Antibody substitutions against an AsnC/Lrp domain protein

The target is a transcription regulator AsnC/Lrp ligand binding domain-containing protein from Nitrososphaerota.

Target sequence: MAVQAYVFITTRAGKAKDVAEQVGKISGCRLACMITGRYDVLVLIEAEDLKKLTDTVLSKIHTIDGVERTETAIVV

Starting antibody Fv, numbered sequentially along each chain: VH: QVQLVQSGAEVKKPGASVKVSCKAFGYTFTKYSMHWVRQAPGQGLEWVGWIRPLIGIAKYAQKFQGRVTMTRDTSISTAYMELSRLRSDDTAVYYCARIDIYGNYDYFGVWGQGTMVTVSS VL: DIQMTQSPSSVSASVGDRVTIACRASQDIDKYLNWYQQRPGKAPQLLIYAASTLQSGVPSRFSGSGSGTDFTLTINSLQPEDFATYYCQQSDYKPFTFGGGTKLEIK

Folding the sequences together gives this model.
């Protein structure tokens, strides 16, 4: 059964567009868009289980240049 | 039964544009992304780009950036791919294909029958 | 972009033979590798996803294996309807790139 999560990303100044584009390339990424407010990019990710979600999809997000901080909310 | 039905073959001259349609049947059109893949005669498969039908946002392979536009009309469950400034090397069969969203698996589970686009002088 | 390399580009075989097709990715793609069959004049059809999971309705003579960068499609006991071109395709990162294809011909 698939696991979904929303990821709220804070980026370095001027990096939100580039981060949204790069996150959108990741296989488990279903939505990546720039947002206003406390965070800069909103992401919806999906994986086959929680381990895969954290070990592959979230790990790939953290490797992207310009990503400063993430907060992940698992969908129940 | 899930099905994608594409518009008919097109013959175009260099410099023209072509717009290929892909009508979806048997599923909720806005739930799945739609991709476009082309195949030149005797050649392999080449990814062109994709659209998220719910929000209308599309992304294109860099090779086609600036020449391709992907749109949709959700009221008739139809996706479109328009390719402009056609060249002879754009001659290909153009397929629409749905990404299956079972869990985290991305694969082209449903394909249209293909639309032959011929670009000749 | 992730480059996908298939070998051989073509293979001739007889009905009943075992055929093996290789696919190599330019980087680790875990198990995010799909296989498609394309019969002449037809659209591609999914055979295998996630490297080794058979799509519903695909005969058990088809199997896939591998992870990381090296993958294999195996057809046991080749049948006349298996004449087609076979493509691997990575689904780890967009753009989802395809191998160059392997054309399977009857001797």

Nothing here was measured in a lab; the structures and the effects of substitutions are all computed predictions.

(1) Q: Up, down or flat: how do heavy-chain Arg52Tyr and light-chain Phe96Tyr affect predicted binding? A: Up. The starting antibody has no reliable pose, whereas here heavy-chain Tyr52 rests against target Arg30 and Leu44, and light-chain Tyr96 grazes target Ser27. Replacing a positive charge near target Arg30 with a ring may help, though neither substitution is tested alone. This mutant becomes the template, the best design so far.

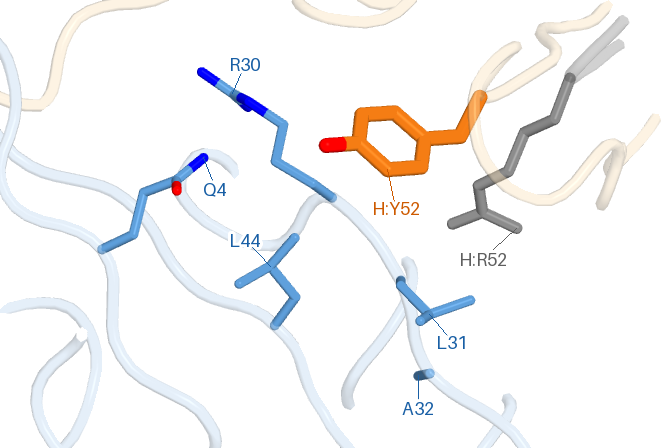
Heavy-chain Arg52Tyr, old side chain gray and new orange, with target Arg30, Leu31 and Leu44 in blue. Throughout, dashed lines are the polar contacts of just the one model drawn; the text counts only contacts that most of the models share.

(2) Q: With heavy-chain Ile101Arg and light-chain Asp92Met, would you expect a stronger or weaker binder? A: Much weaker, by prediction, with no dependable pose. In the template, heavy-chain Ile101 lies against target Glu46, while light-chain Asp92 forms a salt bridge with target Lys60 and a backbone hydrogen bond with target Ser27. Methionine cannot keep that bridge, which may contribute. The template stays.

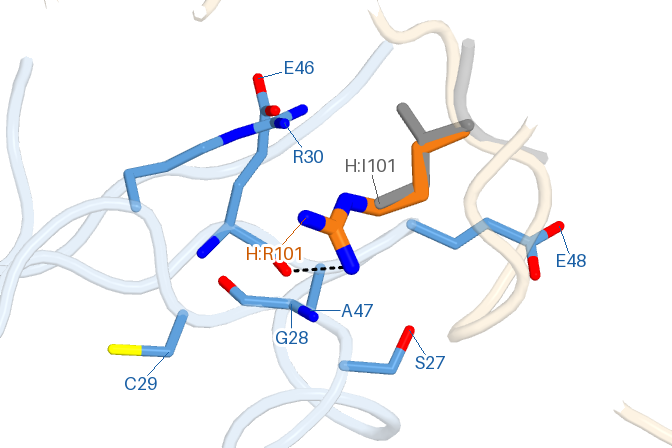
Heavy-chain Ile101Arg near target Arg30, Glu46 and Glu48.

(3) Q: Are heavy-chain Ile99Val and Asp106Gly, with light-chain Tyr96Asp, likely to harm binding? A: Yes, severe harm is predicted, and the template is kept. Heavy-chain Ile99 and light-chain Tyr96 only brush the target, but heavy-chain Asp106 forms a salt bridge with target Arg30. Removing that carboxylate may be part of why the mutant cannot be placed reliably.

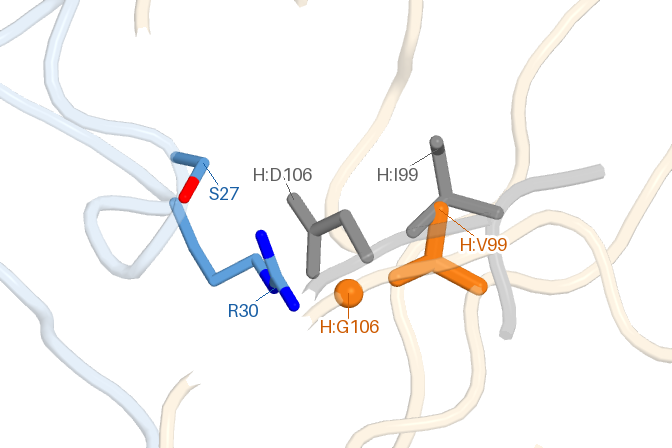
Heavy-chain Asp106Gly and Ile99Val with target Ser27 and Arg30.

(4) Q: Does predicted binding go up, down or stay flat with heavy-chain Ser33Gly and light-chain Tyr32Phe and Tyr93Arg? A: Down, with an uncertain pose, so the template stands. There, heavy-chain Ser33 skims target Arg30, light-chain Tyr32 meets target Ser27, and light-chain Tyr93 lies against target Lys25, Ile26 and Lys60. An arginine beside those lysines would plausibly be repelled.

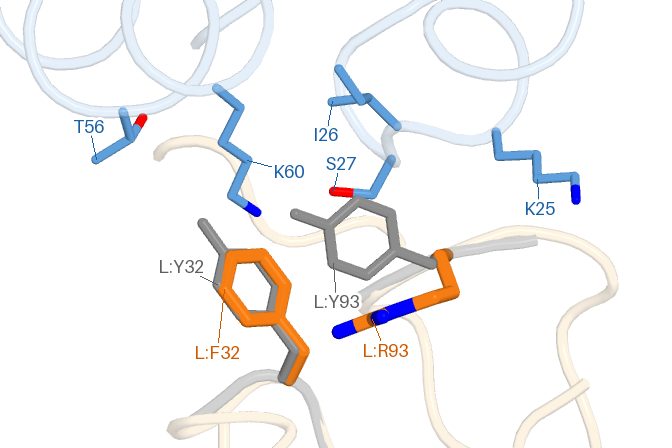
Light-chain Tyr93Arg and Tyr32Phe with target Lys25, Ile26, Ser27 and Lys60.

(5) Q: Would heavy-chain Ile57Pro and Asp106Gln, plus light-chain Tyr32Val, make a stronger or weaker binder? A: Far weaker is the prediction, and no clear pose emerges. Glutamine lacks the charge that pairs heavy-chain Asp106 with target Arg30. The other substitutions may disturb the packing of heavy-chain Ile57 against target Leu31 and light-chain Tyr32 against target Ser27. None is kept.

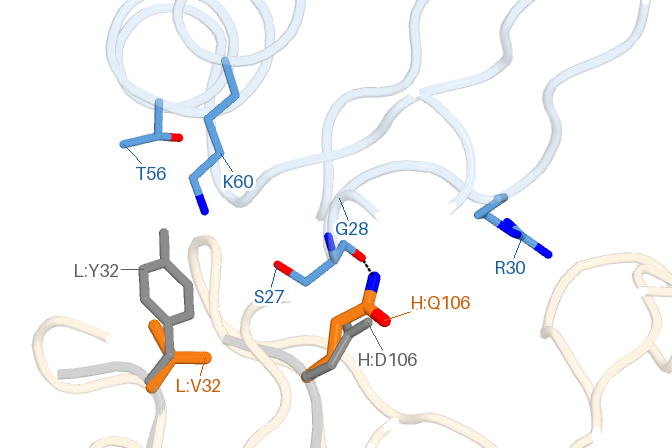
Heavy-chain Asp106Gln and light-chain Tyr32Val with target Ser27 and Arg30.

(6) Q: Is heavy-chain Ile99Glu with light-chain Lys94Trp likely to be harmful? A: Yes, it is predicted to be very harmful, leaving the pose unresolved. In the template, which stays, light-chain Lys94 hydrogen-bonds to the backbone of target Gly24, Ile26 and Cys29, and pairs backbone to backbone with target Lys25. Lysine's amino group can donate in several directions, which tryptophan's ring NH probably cannot replace.

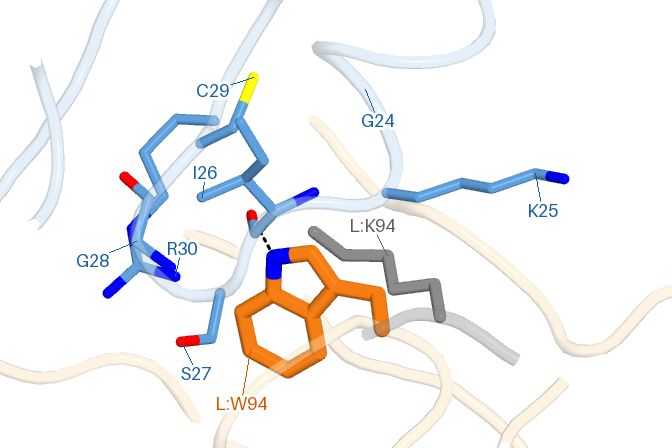
Light-chain Lys94Trp with the target stretch from Gly24 to Arg30.

(7) Q: Up, down or flat: where do heavy-chain Trp50Asn and Tyr52Val, with light-chain Lys94Trp, send predicted binding? A: Down, without a convincing pose, so the template holds. The light-chain lysine is again removed, along with the rings of heavy-chain Trp50, which lightly touches target Gly24 and Arg30, and heavy-chain Tyr52, which covers target Arg30 and Leu44. Any of these losses could matter.

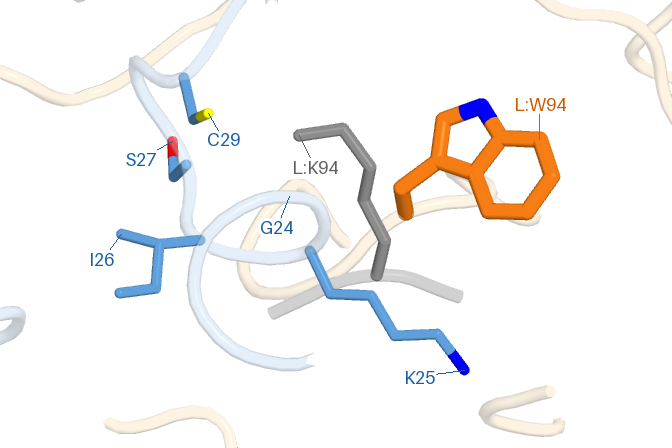
Light-chain Lys94Trp near target Gly24, Ile26 and Cys29.

(8) Q: If heavy-chain Ser33Trp and Gly103Trp are made, is the expected binder stronger or weaker? A: Much weaker in the prediction, with no settled pose. Heavy-chain Gly103 makes a backbone hydrogen bond with target Glu48, and heavy-chain Ser33 just reaches target Arg30. Bulky rings at these small positions may prevent such a close approach. The template is unchanged.

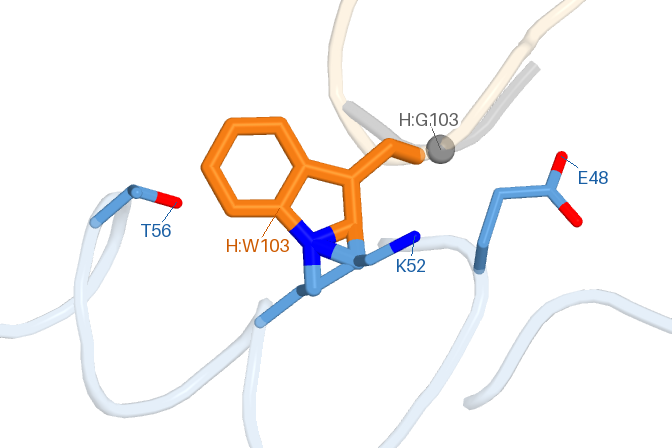
Heavy-chain Gly103Trp with target Glu48, Lys52 and Thr56.

(9) Q: Are heavy-chain Leu54Lys, Ile101Leu and Asn104Ser likely to harm binding? A: No, a large benefit is predicted, and this mutant becomes the template. Heavy-chain Leu101 keeps isoleucine's contact with target Glu46 and adds target Ala47. Heavy-chain Ser104 stays against target Thr56 but loses asparagine's hydrogen bonds to target Ser27 and Thr56. Heavy-chain position 54 has no consistent contact either way. A better fit of CDR-H3 is plausible, but no single substitution can be credited.

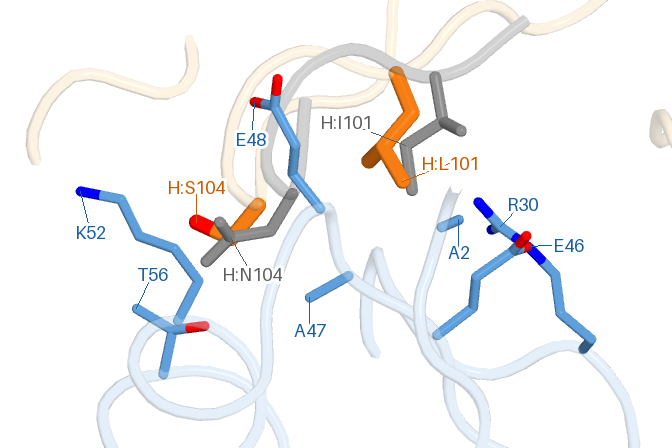
Heavy-chain Ile101Leu and Asn104Ser with target Glu46, Ala47 and Thr56.

(10) Q: Up, down or flat: what do heavy-chain Lys31Arg and Ser104Thr do to computed binding? A: Up, and both join the template. Heavy-chain Thr104 touches target Lys52 as well as Thr56, and the backbone hydrogen bond to target Ser27 returns. Threonine's extra methyl may fill space that serine leaves open, although heavy-chain Arg31 also gains a glancing contact with target Met1.

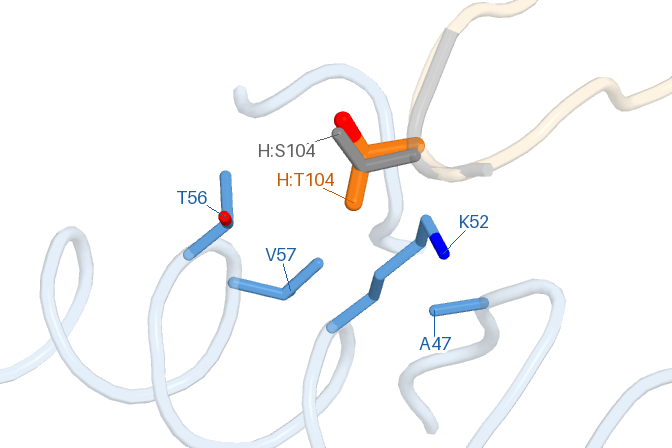
Heavy-chain Ser104Thr with target Ala47, Lys52, Thr56 and Val57.

(11) Q: Would you call heavy-chain Ile99Pro with light-chain Tyr93Glu and Tyr96Phe a stronger or weaker binder? A: Weaker, as modelled, so the template stays. Light-chain Glu93 still meets target Lys25 but loses target Ile26, suggesting that the ring's surface matters more than an opposite charge. Heavy-chain Pro99 no longer brushes target Arg30, and heavy-chain Ile57 leaves target Leu31. New contacts, including closer packing of light-chain Phe96 against target Ser27, apparently do not compensate.

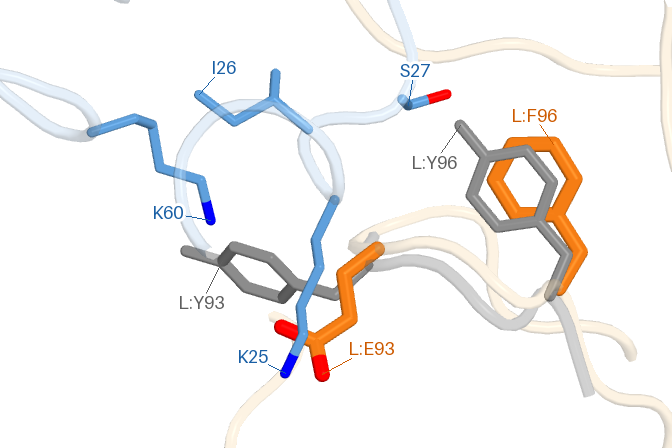
Light-chain Tyr93Glu and Tyr96Phe with target Lys25, Ile26 and Ser27.

(12) Q: Are heavy-chain Arg31Ser and light-chain Lys94Arg likely to be harmful? A: Yes, the predicted loss is large, and neither is kept. Light-chain Arg94 preserves lysine's hydrogen bonds but brings its positive charge close to target Arg30, a possible source of repulsion. Heavy-chain Thr104 and light-chain Tyr32 lose contacts with target Ser27, and heavy-chain Ser31 gives up the faint touch on target Met1.

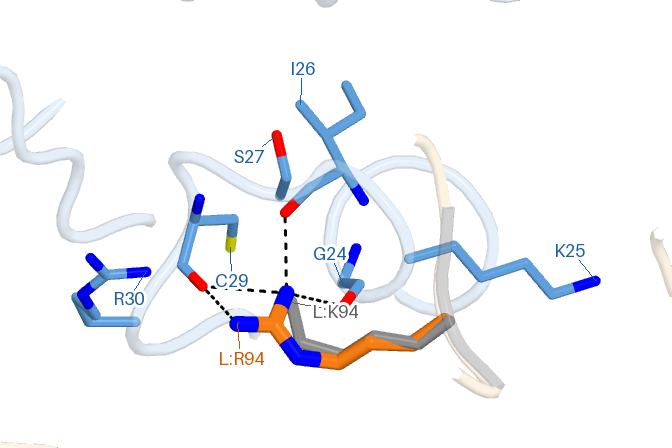
Light-chain Lys94Arg with target Gly24, Ile26, Cys29 and Arg30.

(13) Q: Is predicted binding up, down or flat with heavy-chain Tyr52Lys, Leu101Gln and Thr104Gln? A: Sharply down, and the template remains. The pose shifts: heavy-chain Lys52 makes none of tyrosine's contacts, heavy-chain Gln101 moves onto target Arg30, and heavy-chain Gln104 hydrogen-bonds to target Glu48. Heavy-chain Trp50 leaves target Arg30, while heavy-chain Ile55 and Ile57 leave target Leu31. The new polar contacts seem a poor exchange for that packing.

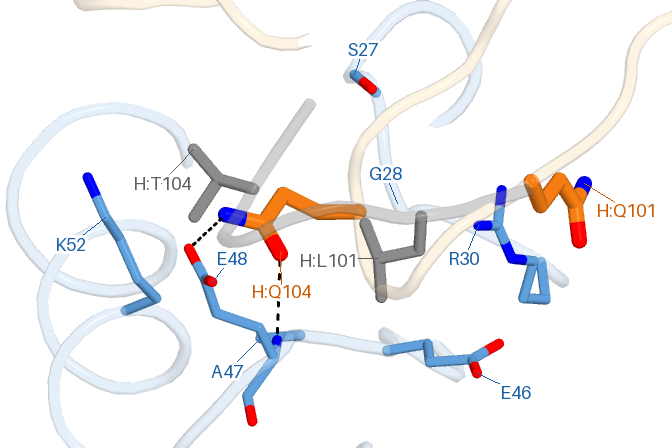
Heavy-chain Thr104Gln and Leu101Gln with target Arg30, Ala47 and Glu48.

(14) Q: With light-chain Asp92Phe and Lys94Pro, would the binder be stronger or weaker? A: Far weaker, by prediction, with no trustworthy pose. Phenylalanine cannot form the salt bridge to target Lys60, and proline has neither an amino group nor a backbone NH to offer target Gly24 through Cys29. Both losses plausibly count. The template stays.

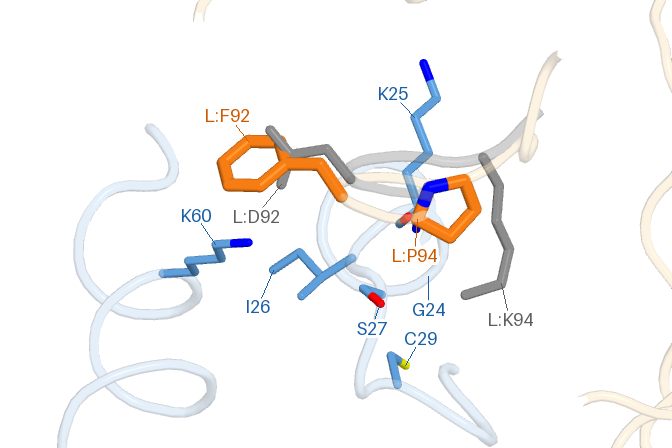
Light-chain Lys94Pro and Asp92Phe, overlaid on the template's pose, with target Gly24, Ile26, Cys29 and Lys60.

(15) Q: Is heavy-chain Leu101Phe with light-chain Tyr93Leu and Tyr96Phe likely to harm binding? A: Yes, great harm is predicted, and the mutant's placement is uncertain. Phenylalanine may be too bulky where heavy-chain Leu101 meets target Glu46 and Ala47, and leucine may cover target Lys25 and Ile26 less well than light-chain Tyr93. The template is retained.

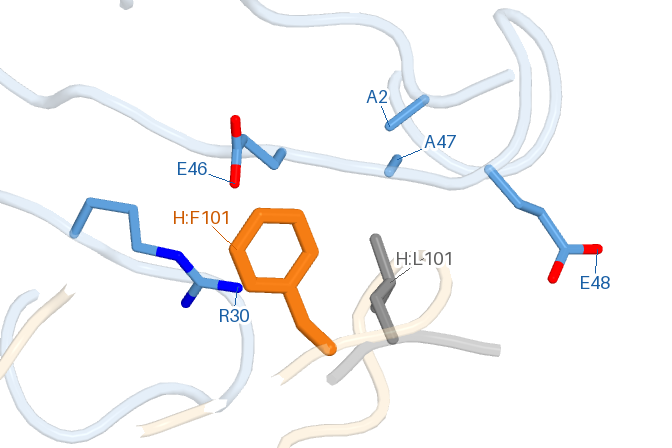
Heavy-chain Leu101Phe with target Arg30, Glu46 and Ala47.

(16) Q: Up, down or flat: how do heavy-chain Tyr102Arg and Thr104Leu affect predicted binding? A: Far down, so neither is adopted. Heavy-chain position 102 grazes target Glu48 before and after. Heavy-chain Leu104 keeps the contacts with target Ser27 and Thr56, trading target Lys52 for Ala47 and Val57. These contacts do not explain so large a drop.

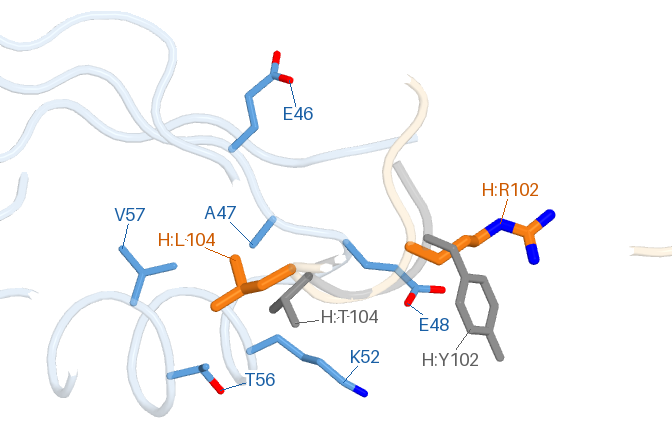
Heavy-chain Thr104Leu and Tyr102Arg with target Glu48, Lys52, Thr56 and Val57.

The best design is mutant 10, carrying heavy-chain Lys31Arg, Arg52Tyr, Leu54Lys, Ile101Leu and Asn104Thr, with light-chain Phe96Tyr. It is predicted to bind far better than the start, with moderate confidence in its interface.

Final sequence: VH: QVQLVQSGAEVKKPGASVKVSCKAFGYTFTRYSMHWVRQAPGQGLEWVGWIYPKIGIAKYAQKFQGRVTMTRDTSISTAYMELSRLRSDDTAVYYCARIDLYGTYDYFGVWGQGTMVTVSS VL: DIQMTQSPSSVSASVGDRVTIACRASQDIDKYLNWYQQRPGKAPQLLIYAASTLQSGVPSRFSGSGSGTDFTLTINSLQPEDFATYYCQQSDYKPYTFGGGTKLEIK

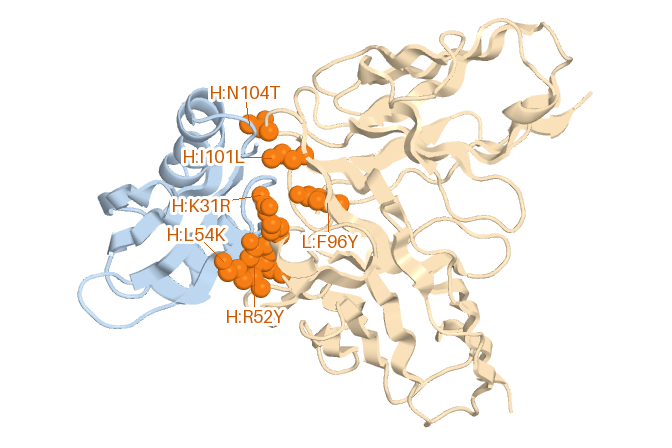
The whole final complex, target pale blue and antibody pale orange, with side chains that differ from the start as orange spheres.

What does this target want from a binder? Every mutant combines substitutions, so preferences at single positions are inferences. On the light chain, the predictions favor Lys94 to bond with the target backbone from Gly24 to Cys29, Asp92 to pair with target Lys60, and tyrosines at 93 and 32 to cover target Lys25, Ile26 and Ser27.

On the heavy chain, they favor aromatic Trp50 and Tyr52 and acidic Asp106 around target Arg30, with aliphatic Ile55 and Ile57 against target Leu31. In CDR-H3, they favor Leu101 against target Glu46 and Ala47, tiny Gly103 beside target Glu48, and compact Thr104 against target Lys52 and Thr56.

The predictions argue against adding positive charge near target Arg30, removing either salt bridge, stripping away the aromatic packing, enlarging heavy-chain Leu101, Gly103 or Thr104, and replacing light-chain Lys94, even with arginine.